Scientist: A lone histidine sits in a loop at the binding site of our target, a bacterial AraC effector-binding domain-containing protein.

The target sequence is: MKIILIALTIESVILNMEGAHLKIEEFKDVTIAYMRRTGDYGFKNKILMENFKEHLRKENLLNSNSIILGIALDNPADTDRDKLRYDVGLIVSGEPNTALDIRKIPDGMYAVFELPHTEQDVAAFWSNIEQLVGDLTVDKAKPMIERYSADKVAKHLCEFCIPLKTD

The starting nanobody is: QVQLQESGGGLVQAGGSLRLSCAASGSTSGIKVMGWYRQAPGKLRELVAAINIGGEAQYADSVKGRFTISRDNAKNTVYLQMNSLKAEDTAVYYCNALQIRRRILHVYWGQGTQVTVSS

Folding the sequences together gives this model.
């Protein structure tokens, strides 16, 4: 069991912003083994994630310490629907024994939001994202990340990691 | 710009105590969080403790009950009281500050101070 979660060495620090707490994590040297699809976002991304998890089970890569990411690489507002890229990835360390493609997640500071994993709460999150990041600026050059860990999934929670502009 | 200066590291016997200090100077307006990270040889840097401007503190599980972070807002200084020290606490300890200015997050690190806990 040697899944070393580099993002887990990035521990959340709480900012107090006008009575709201904002969790900030540094992502550094985070590497994923991943699958990609191209095409309109929606139900087919869910199918990709389910196929990905099945692949991980067959290869004995999925365990209770695994962290899975969903990554929308493109903004639908300015990218043709047939060119939208979506990645599903497993955080890995060292030299993982897999035929999957490997890449790094952009280093930086991320605001991390934990919410119930329901369509309504996710929709409310995206509708309020500008207010939720408060006085900080989203780094639009980096993708927003959905993060799934076993303990939070067991509680029906998910996390959204929003890249922040820094110097 | 913000400069962070740590002090208080050194050699101590297991079971002993140390108190680290970190003073922030320069353009310190907008600092929201100050804290301590540590890095042992061959290991990744990890958060030890942090404290926000409201005085709310957080701790790594490995130090809860043994370490206490505190803040003197007038001096822009944070302290880490480390009690019941163990060999596993041996590391370079870095002060960290998070500052928000003009909607940009600024991240600052001190140079580090060595803490060595001997058996």
């Amino acid at each position: 069991m040697k899944i070393i979660l580099i993002a887990l060495t990035i521990e959340s620090v709480i900012l107090n912003m006008e009575g709201a707490h904002l969790k900030i994590e540094e992502f550094k040297d985070v590497t994923i083994a991943y699958m990609r699809r191209t095409g309109d976002y929606g139900f087919k991304n869910k199918i990709l994630m389910e196929n990905f998890k099945e692949h991980l089970r067959k290869e004995n890569l999925l365990n209770s310490n695994s962290i899975i990411l969903g990554i929308a690489l493109d903004n639908p507002a300015d990218t043709d629907r047939d060119k939208l890229r979506y990645d599903v990835g497993l955080i890995v360390s060292g030299e993982p024994n897999t035929a999957l493609d490997i890449r790094k997640i952009p280093d930086g500071m991320y605001a991390v939001f934990e919410l119930p994993h329901t369509e309504q709460d996710v929709a409310a999150f995206w509708s309020n994202i500008e207010q939720l990041v408060g006085d900080l600026t989203v780094d639009k050059a980096k993708p927003m990340i959905e993060r799934y860990s076993a303990d939070k999934v067991a509680k029906h929670l998910c996390e959204f990691c929003i890249p922040l502009k820094t110097d | 710009q913000v400069q962070l200066q740590e002090s208080g590291g050194g050699l101590v016997q297991a079971g002993g105590s140390l108190r680290l200090s970190c003073a922030a100077s320069g353009s310190t307006s907008g600092i929201k969080v100050m804290g301590w990270y540590r890095q042992a040889p061959g290991k990744l840097r990890e958060l030890v403790a942090a404290i926000n401007i409201g005085g709310e503190a957080q701790y790594a599980d490995s130090v809860k009950g043994r370490f206490t972070i505190s803040r003197d807002n007038a001096k822009n200084t944070v302290y880490l009281q480390m009690n019941s020290l163990k060999a596993e606490d041996t590391a370079v300890y870095y002060c960290n500050a998070l500052q928000i200015r003009r909607r940009i997050l600024h991240v600052y690190w001190g140079q580090g101070t060595q803490v060595t806990v001997s058996s």

Colleague: All structures and binding outcomes here are computed predictions, with nothing measured in an assay. Numbering runs sequentially along each chain, without an antibody scheme.

Scientist: The first trial changes the binder's E to F at position 56, in CDR2. The glutamate hydrogen-bonds to that histidine, target H21. What happens?

Colleague: The substitution is expected to reduce affinity. No reliable pose emerges, so the cause is uncertain, though phenylalanine cannot keep that hydrogen bond.

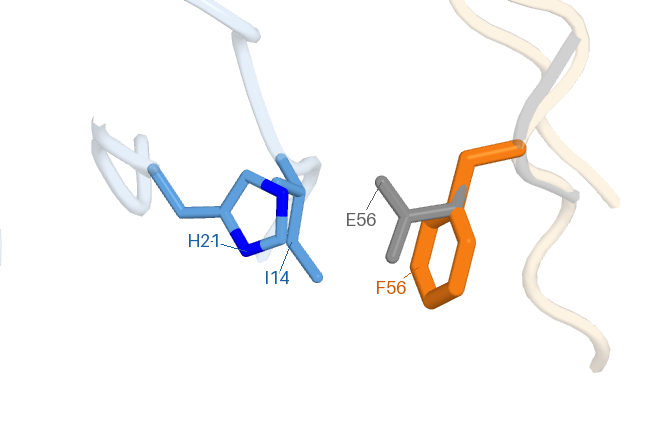
E to F at position 56, overlaid on the earlier pose near target I14 and H21, with the old side chain gray, the new one orange and target residues blue. The close-ups each come from a single predicted structure, whose polar contacts are dashed; some don't hold up in repeat predictions, and the text doesn't count them.

Scientist: What about V to F at position 33, in CDR1, where valine rests against target V13 and L15?

Colleague: That is expected to reduce affinity greatly. The model finds no convincing placement; perhaps the ring is hard to accommodate in this setting.

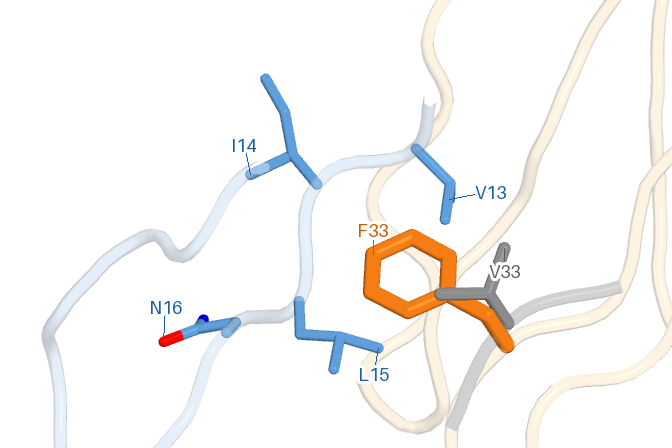
V to F at position 33, with target V13, I14, L15 and N16.

Scientist: And L to M at position 98, in CDR3? The leucine only grazes target V13, L15 and M109.

Colleague: Methionine is expected to reduce affinity. The pose is uncertain, and such faint original contacts don't explain why.

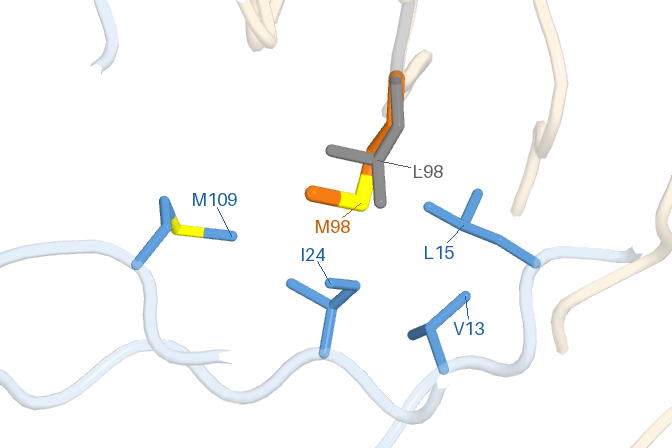
L to M at position 98, overlaid on the earlier pose near target V13, L15, I24 and M109.

Scientist: Also in CDR3, take V to P at position 107. The valine leans on target M109.

Colleague: This is expected to enhance affinity, so it becomes the running best. Proline keeps M109 and adds target T166, which binder L105 releases. Binder L44, A50 and L98 gain target L8, V13 and I24, respectively. Proline restricts the backbone and may steady the loop.

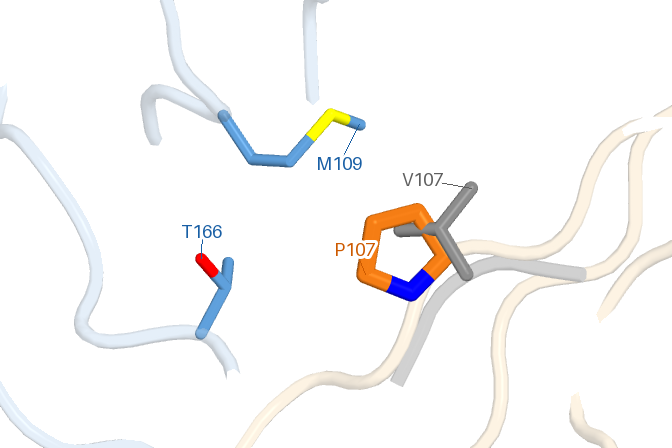
V to P at position 107, with target M109 and T166.

Scientist: With P107 in place, what about V to F at position 33 again, replacing the valine against target V13 and L15?

Colleague: Now it is expected to enhance affinity, and it joins the running best. The pose shifts, putting F33 against target A20, L22 and I24. Binder Y37 and N52 gain hydrogen bonds to the target backbone at E26 and A20, respectively, while binder L44 and L47 lose contacts. Proline apparently favors an arrangement in which the ring finds a hydrophobic surface.

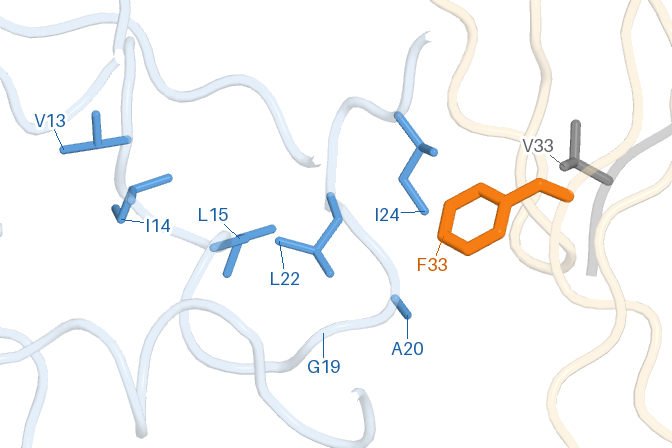
V to F at position 33, with target V13, L15, A20, L22 and I24.

Scientist: Next is I to T at position 104, where the CDR3 isoleucine lies along target K165, T166 and D167.

Colleague: It is expected to reduce affinity. Threonine keeps only T166, although binder L105 picks up target L164. The smaller, more polar side chain probably covers this stretch less well.

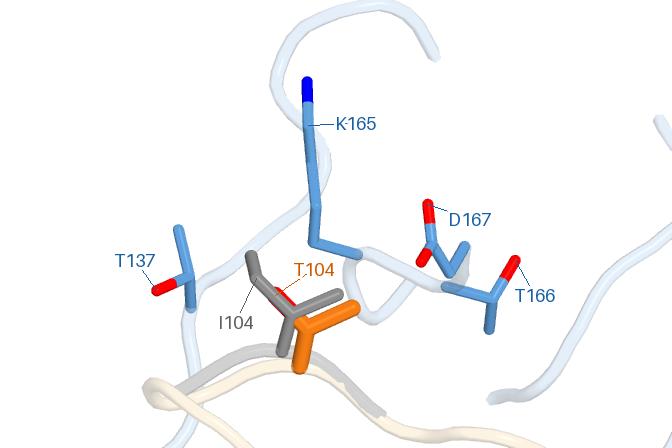
I to T at position 104, with target K165, T166 and D167.

Scientist: How about L to H at position 105? This CDR3 leucine nestles against target I24, M109 and L136, and forms backbone hydrogen bonds with target K165 and D167.

Colleague: Histidine is expected to reduce affinity sharply, and gives no dependable pose. A polar ring plausibly suits that hydrophobic patch poorly.

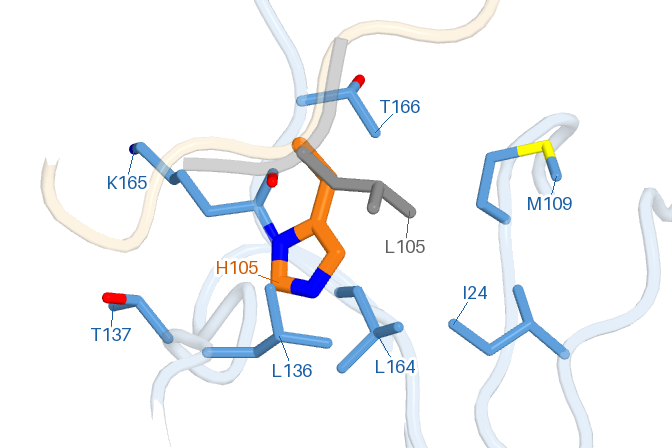
L to H at position 105, overlaid on the earlier pose near target I24, M109 and L136.

Scientist: Consider E to V at position 56 with I to F at position 104. The glutamate bonds to target H21, and the isoleucine spans target K165 to D167.

Colleague: Together they are expected to reduce affinity greatly. V56 touches target A20 instead of H21, F104 misses T166, and binder F33 loses A20. Either substitution could be responsible.

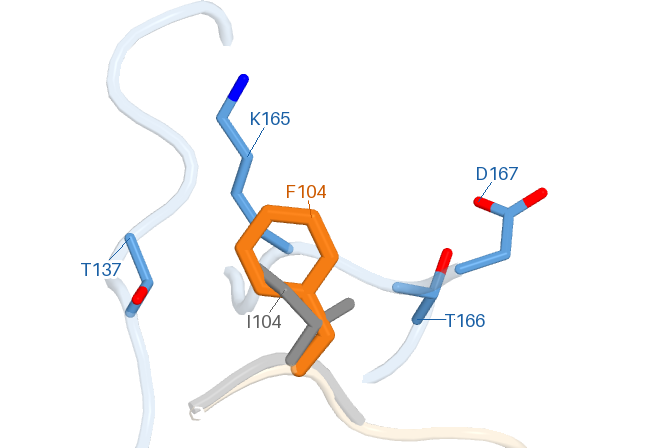
I to F at position 104, with target K165, T166 and D167.

Scientist: What about F to V at position 33 with G to A at position 54, in CDR2? The ring meets target A20, L22 and I24; the glycine has no stable contact.

Colleague: The pair is expected to reduce affinity. The pose shifts, V33 returns to target V13 and L15, and A54 brushes target N16. Binder Y37 and N52 lose their hydrogen bonds. That suggests F33 supports the newer pose, though alanine may contribute to the loss.

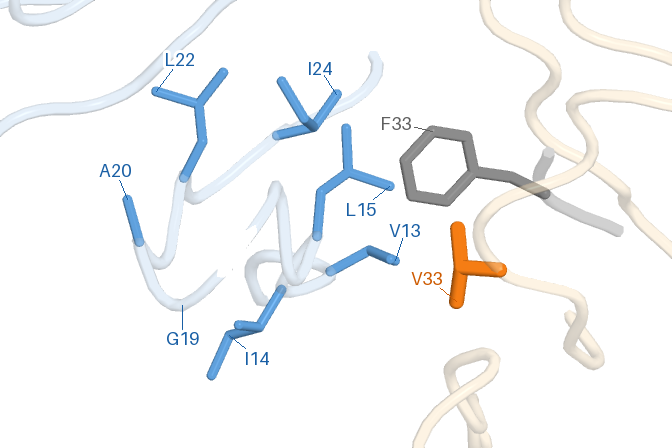
F to V at position 33, with target V13, L15, A20, L22 and I24.

Scientist: And L to M at position 105, replacing the leucine against target I24, M109 and L136?

Colleague: This too is expected to reduce affinity. Methionine keeps those partners and the backbone bonds, and adds target T166, so the contacts don't explain it. Its greater flexibility may carry a cost.

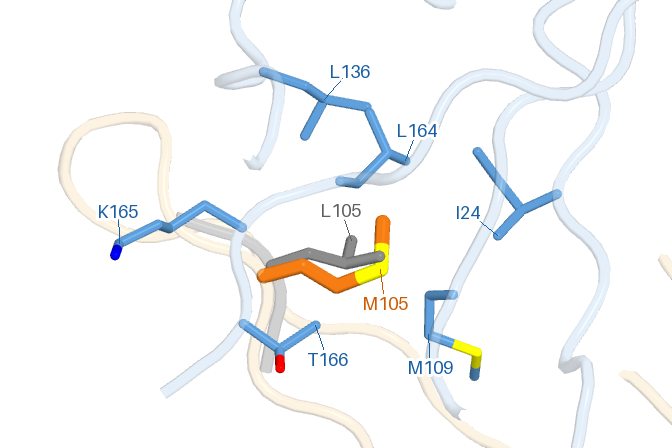
L to M at position 105, with target I24, M109, L136 and T166.

Scientist: Suppose it is L to I at position 105, on that same patch.

Colleague: Affinity is expected to stay about the same, and the running best keeps leucine. Isoleucine gives up target I24, gains L164 and T166, and preserves the backbone bonds. A branched hydrophobic side chain of equal size seems to serve comparably.

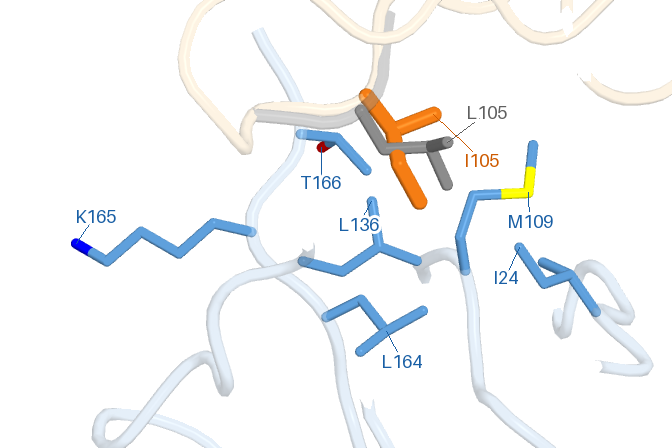
L to I at position 105, with target I24, M109, L136, L164 and T166.

Scientist: Now take E to S at position 56 with H to L at position 106, in CDR3. The originals hydrogen-bond to target H21 and D167, respectively.

Colleague: These are expected to reduce affinity substantially. S56 only skims target A20, and L106 touches D167 without a hydrogen bond. Binder L105 loses its backbone bond to D167, and binder F33 loses A20. Lost polar contacts are a likely cause, but the substitutions can't be judged separately.

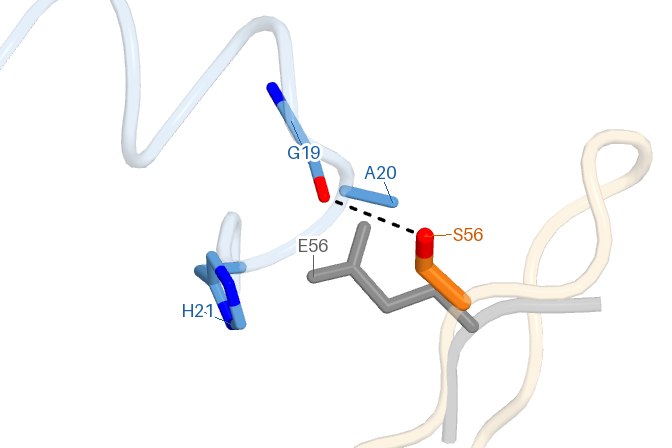
E to S at position 56, with target G19, A20 and H21.

Scientist: What of N to D at position 52 with E to F at position 56, both in CDR2? The asparagine bonds to the backbone of target A20, the glutamate to target H21.

Colleague: The combination is expected to enhance affinity and becomes the running best. D52 takes over the hydrogen bond to H21 while F56 lies against that histidine, although binder F33 loses A20. Having another hydrogen-bond partner for H21 may be why phenylalanine fares differently here, but the pose has also changed since the first trial.

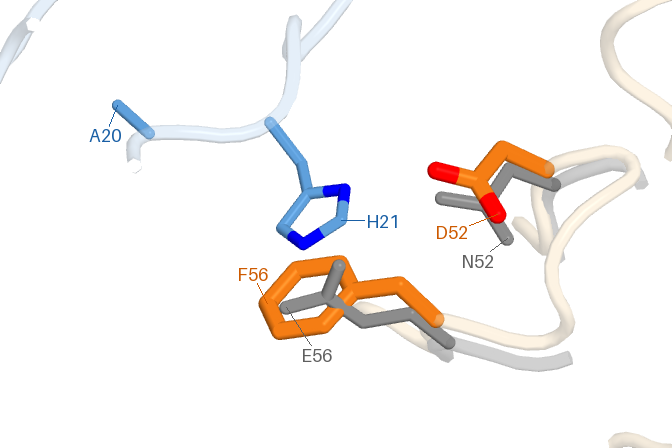
N to D at position 52 and E to F at position 56, with target A20 and H21.

Scientist: Then F to L at position 56 with L to E at position 105? The ring contacts target H21, and the leucine target I24, M109 and L136.

Colleague: They are expected to reduce affinity greatly, and no trustworthy pose results. Burying a charge in the hydrophobic patch is a plausible cause, though losing the ring could matter too.

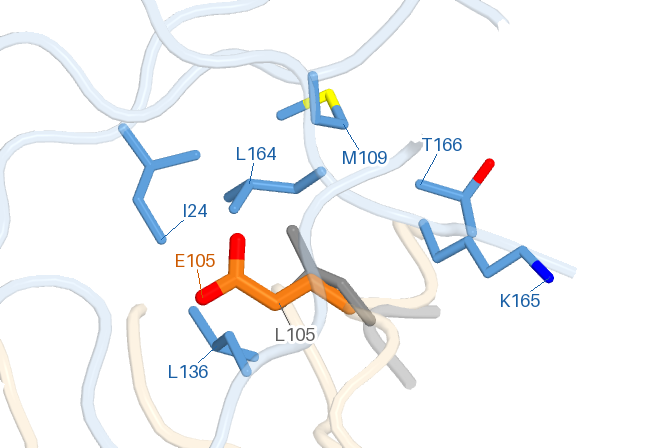
L to E at position 105, overlaid on the earlier pose near target I24, M109 and L136.

Scientist: How about D to I at position 52 with P to E at position 107? The aspartate bonds to target H21; the proline sits against target M109 and T166.

Colleague: The pair is expected to reduce affinity steeply, leaving the placement uncertain. Isoleucine cannot make that hydrogen bond, and glutamate replaces a rigid ring with a flexible, charged side chain. Either might account for it.

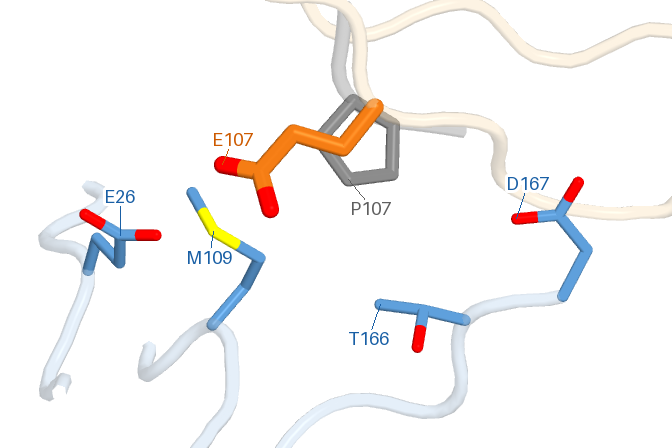
P to E at position 107, overlaid on the earlier pose near target E26, M109, T166 and D167.

Scientist: And F to E at position 56 alone, replacing the ring against target H21?

Colleague: It is expected to reduce affinity. E56 touches H21 without hydrogen-bonding to it. This isolates phenylalanine's benefit alongside D52, probably because a ring covers histidine better and avoids putting two negative charges close together.

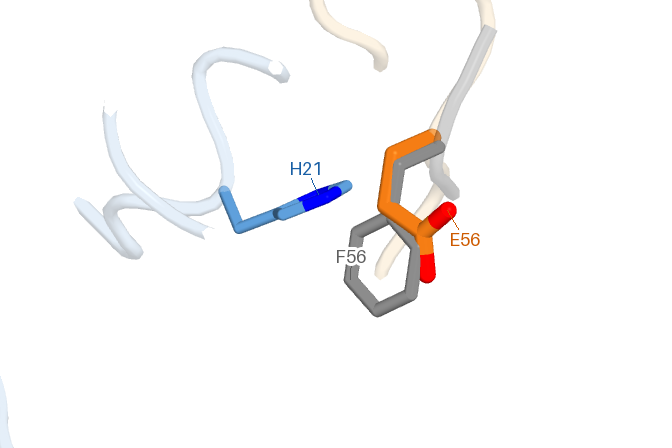
F to E at position 56, with target H21.

Scientist: What about L to F at position 105, where leucine meets target I24, M109 and L136?

Colleague: Phenylalanine is expected to reduce affinity greatly. It keeps its backbone pairing and reaches target L164 but loses M109, while binder P107 loses target T166. The patch seems selective for shape as well as hydrophobicity.

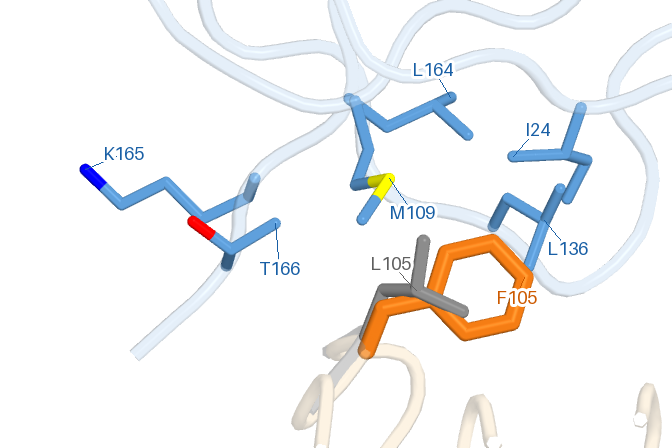
L to F at position 105, with target I24, M109, L136 and L164.

Scientist: Which design is best overall?

Colleague: The one carrying F33, D52, F56 and P107. It has a confidently modelled interface and is expected to enhance affinity greatly over the start.

Its sequence is: QVQLQESGGGLVQAGGSLRLSCAASGSTSGIKFMGWYRQAPGKLRELVAAIDIGGFAQYADSVKGRFTISRDNAKNTVYLQMNSLKAEDTAVYYCNALQIRRRILHPYWGQGTQVTVSS

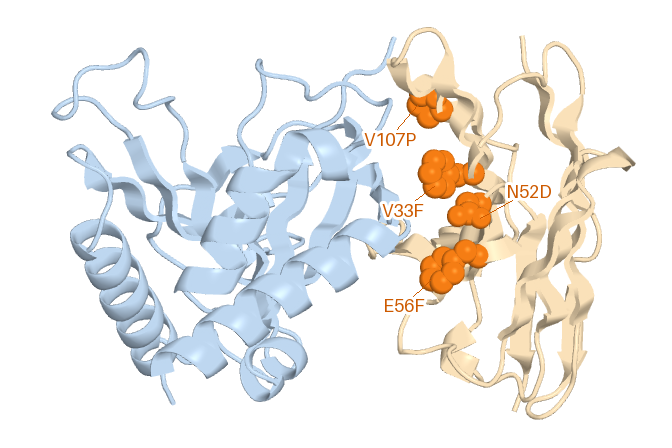
The final complex, with the target pale blue, the binder pale orange and side chains that differ from the start as orange spheres.

Scientist: So what does this target want from a binder?

Colleague: The predictions favor a branched hydrophobic residue, leucine or isoleucine, at binder position 105, facing target M109 and L136. Around it they favor I104 along target K165 and T166, and P107 against target M109. With that proline present, they favor F33 against target L22 and I24. For target H21, they favor a hydrogen-bond partner at binder position 52 together with an aromatic ring at 56.

Other modelled contacts come from binder R103 bonding to the target backbone at G134, L136 and T137, binder H106 bonding to target D167, and binder Y37 and R45 holding target E26, though none is tested alone.

The predictions disfavor rings, methionine and probably charge at binder position 105, methionine at 98, threonine at 104, and substitutions that leave target H21 without a hydrogen bond.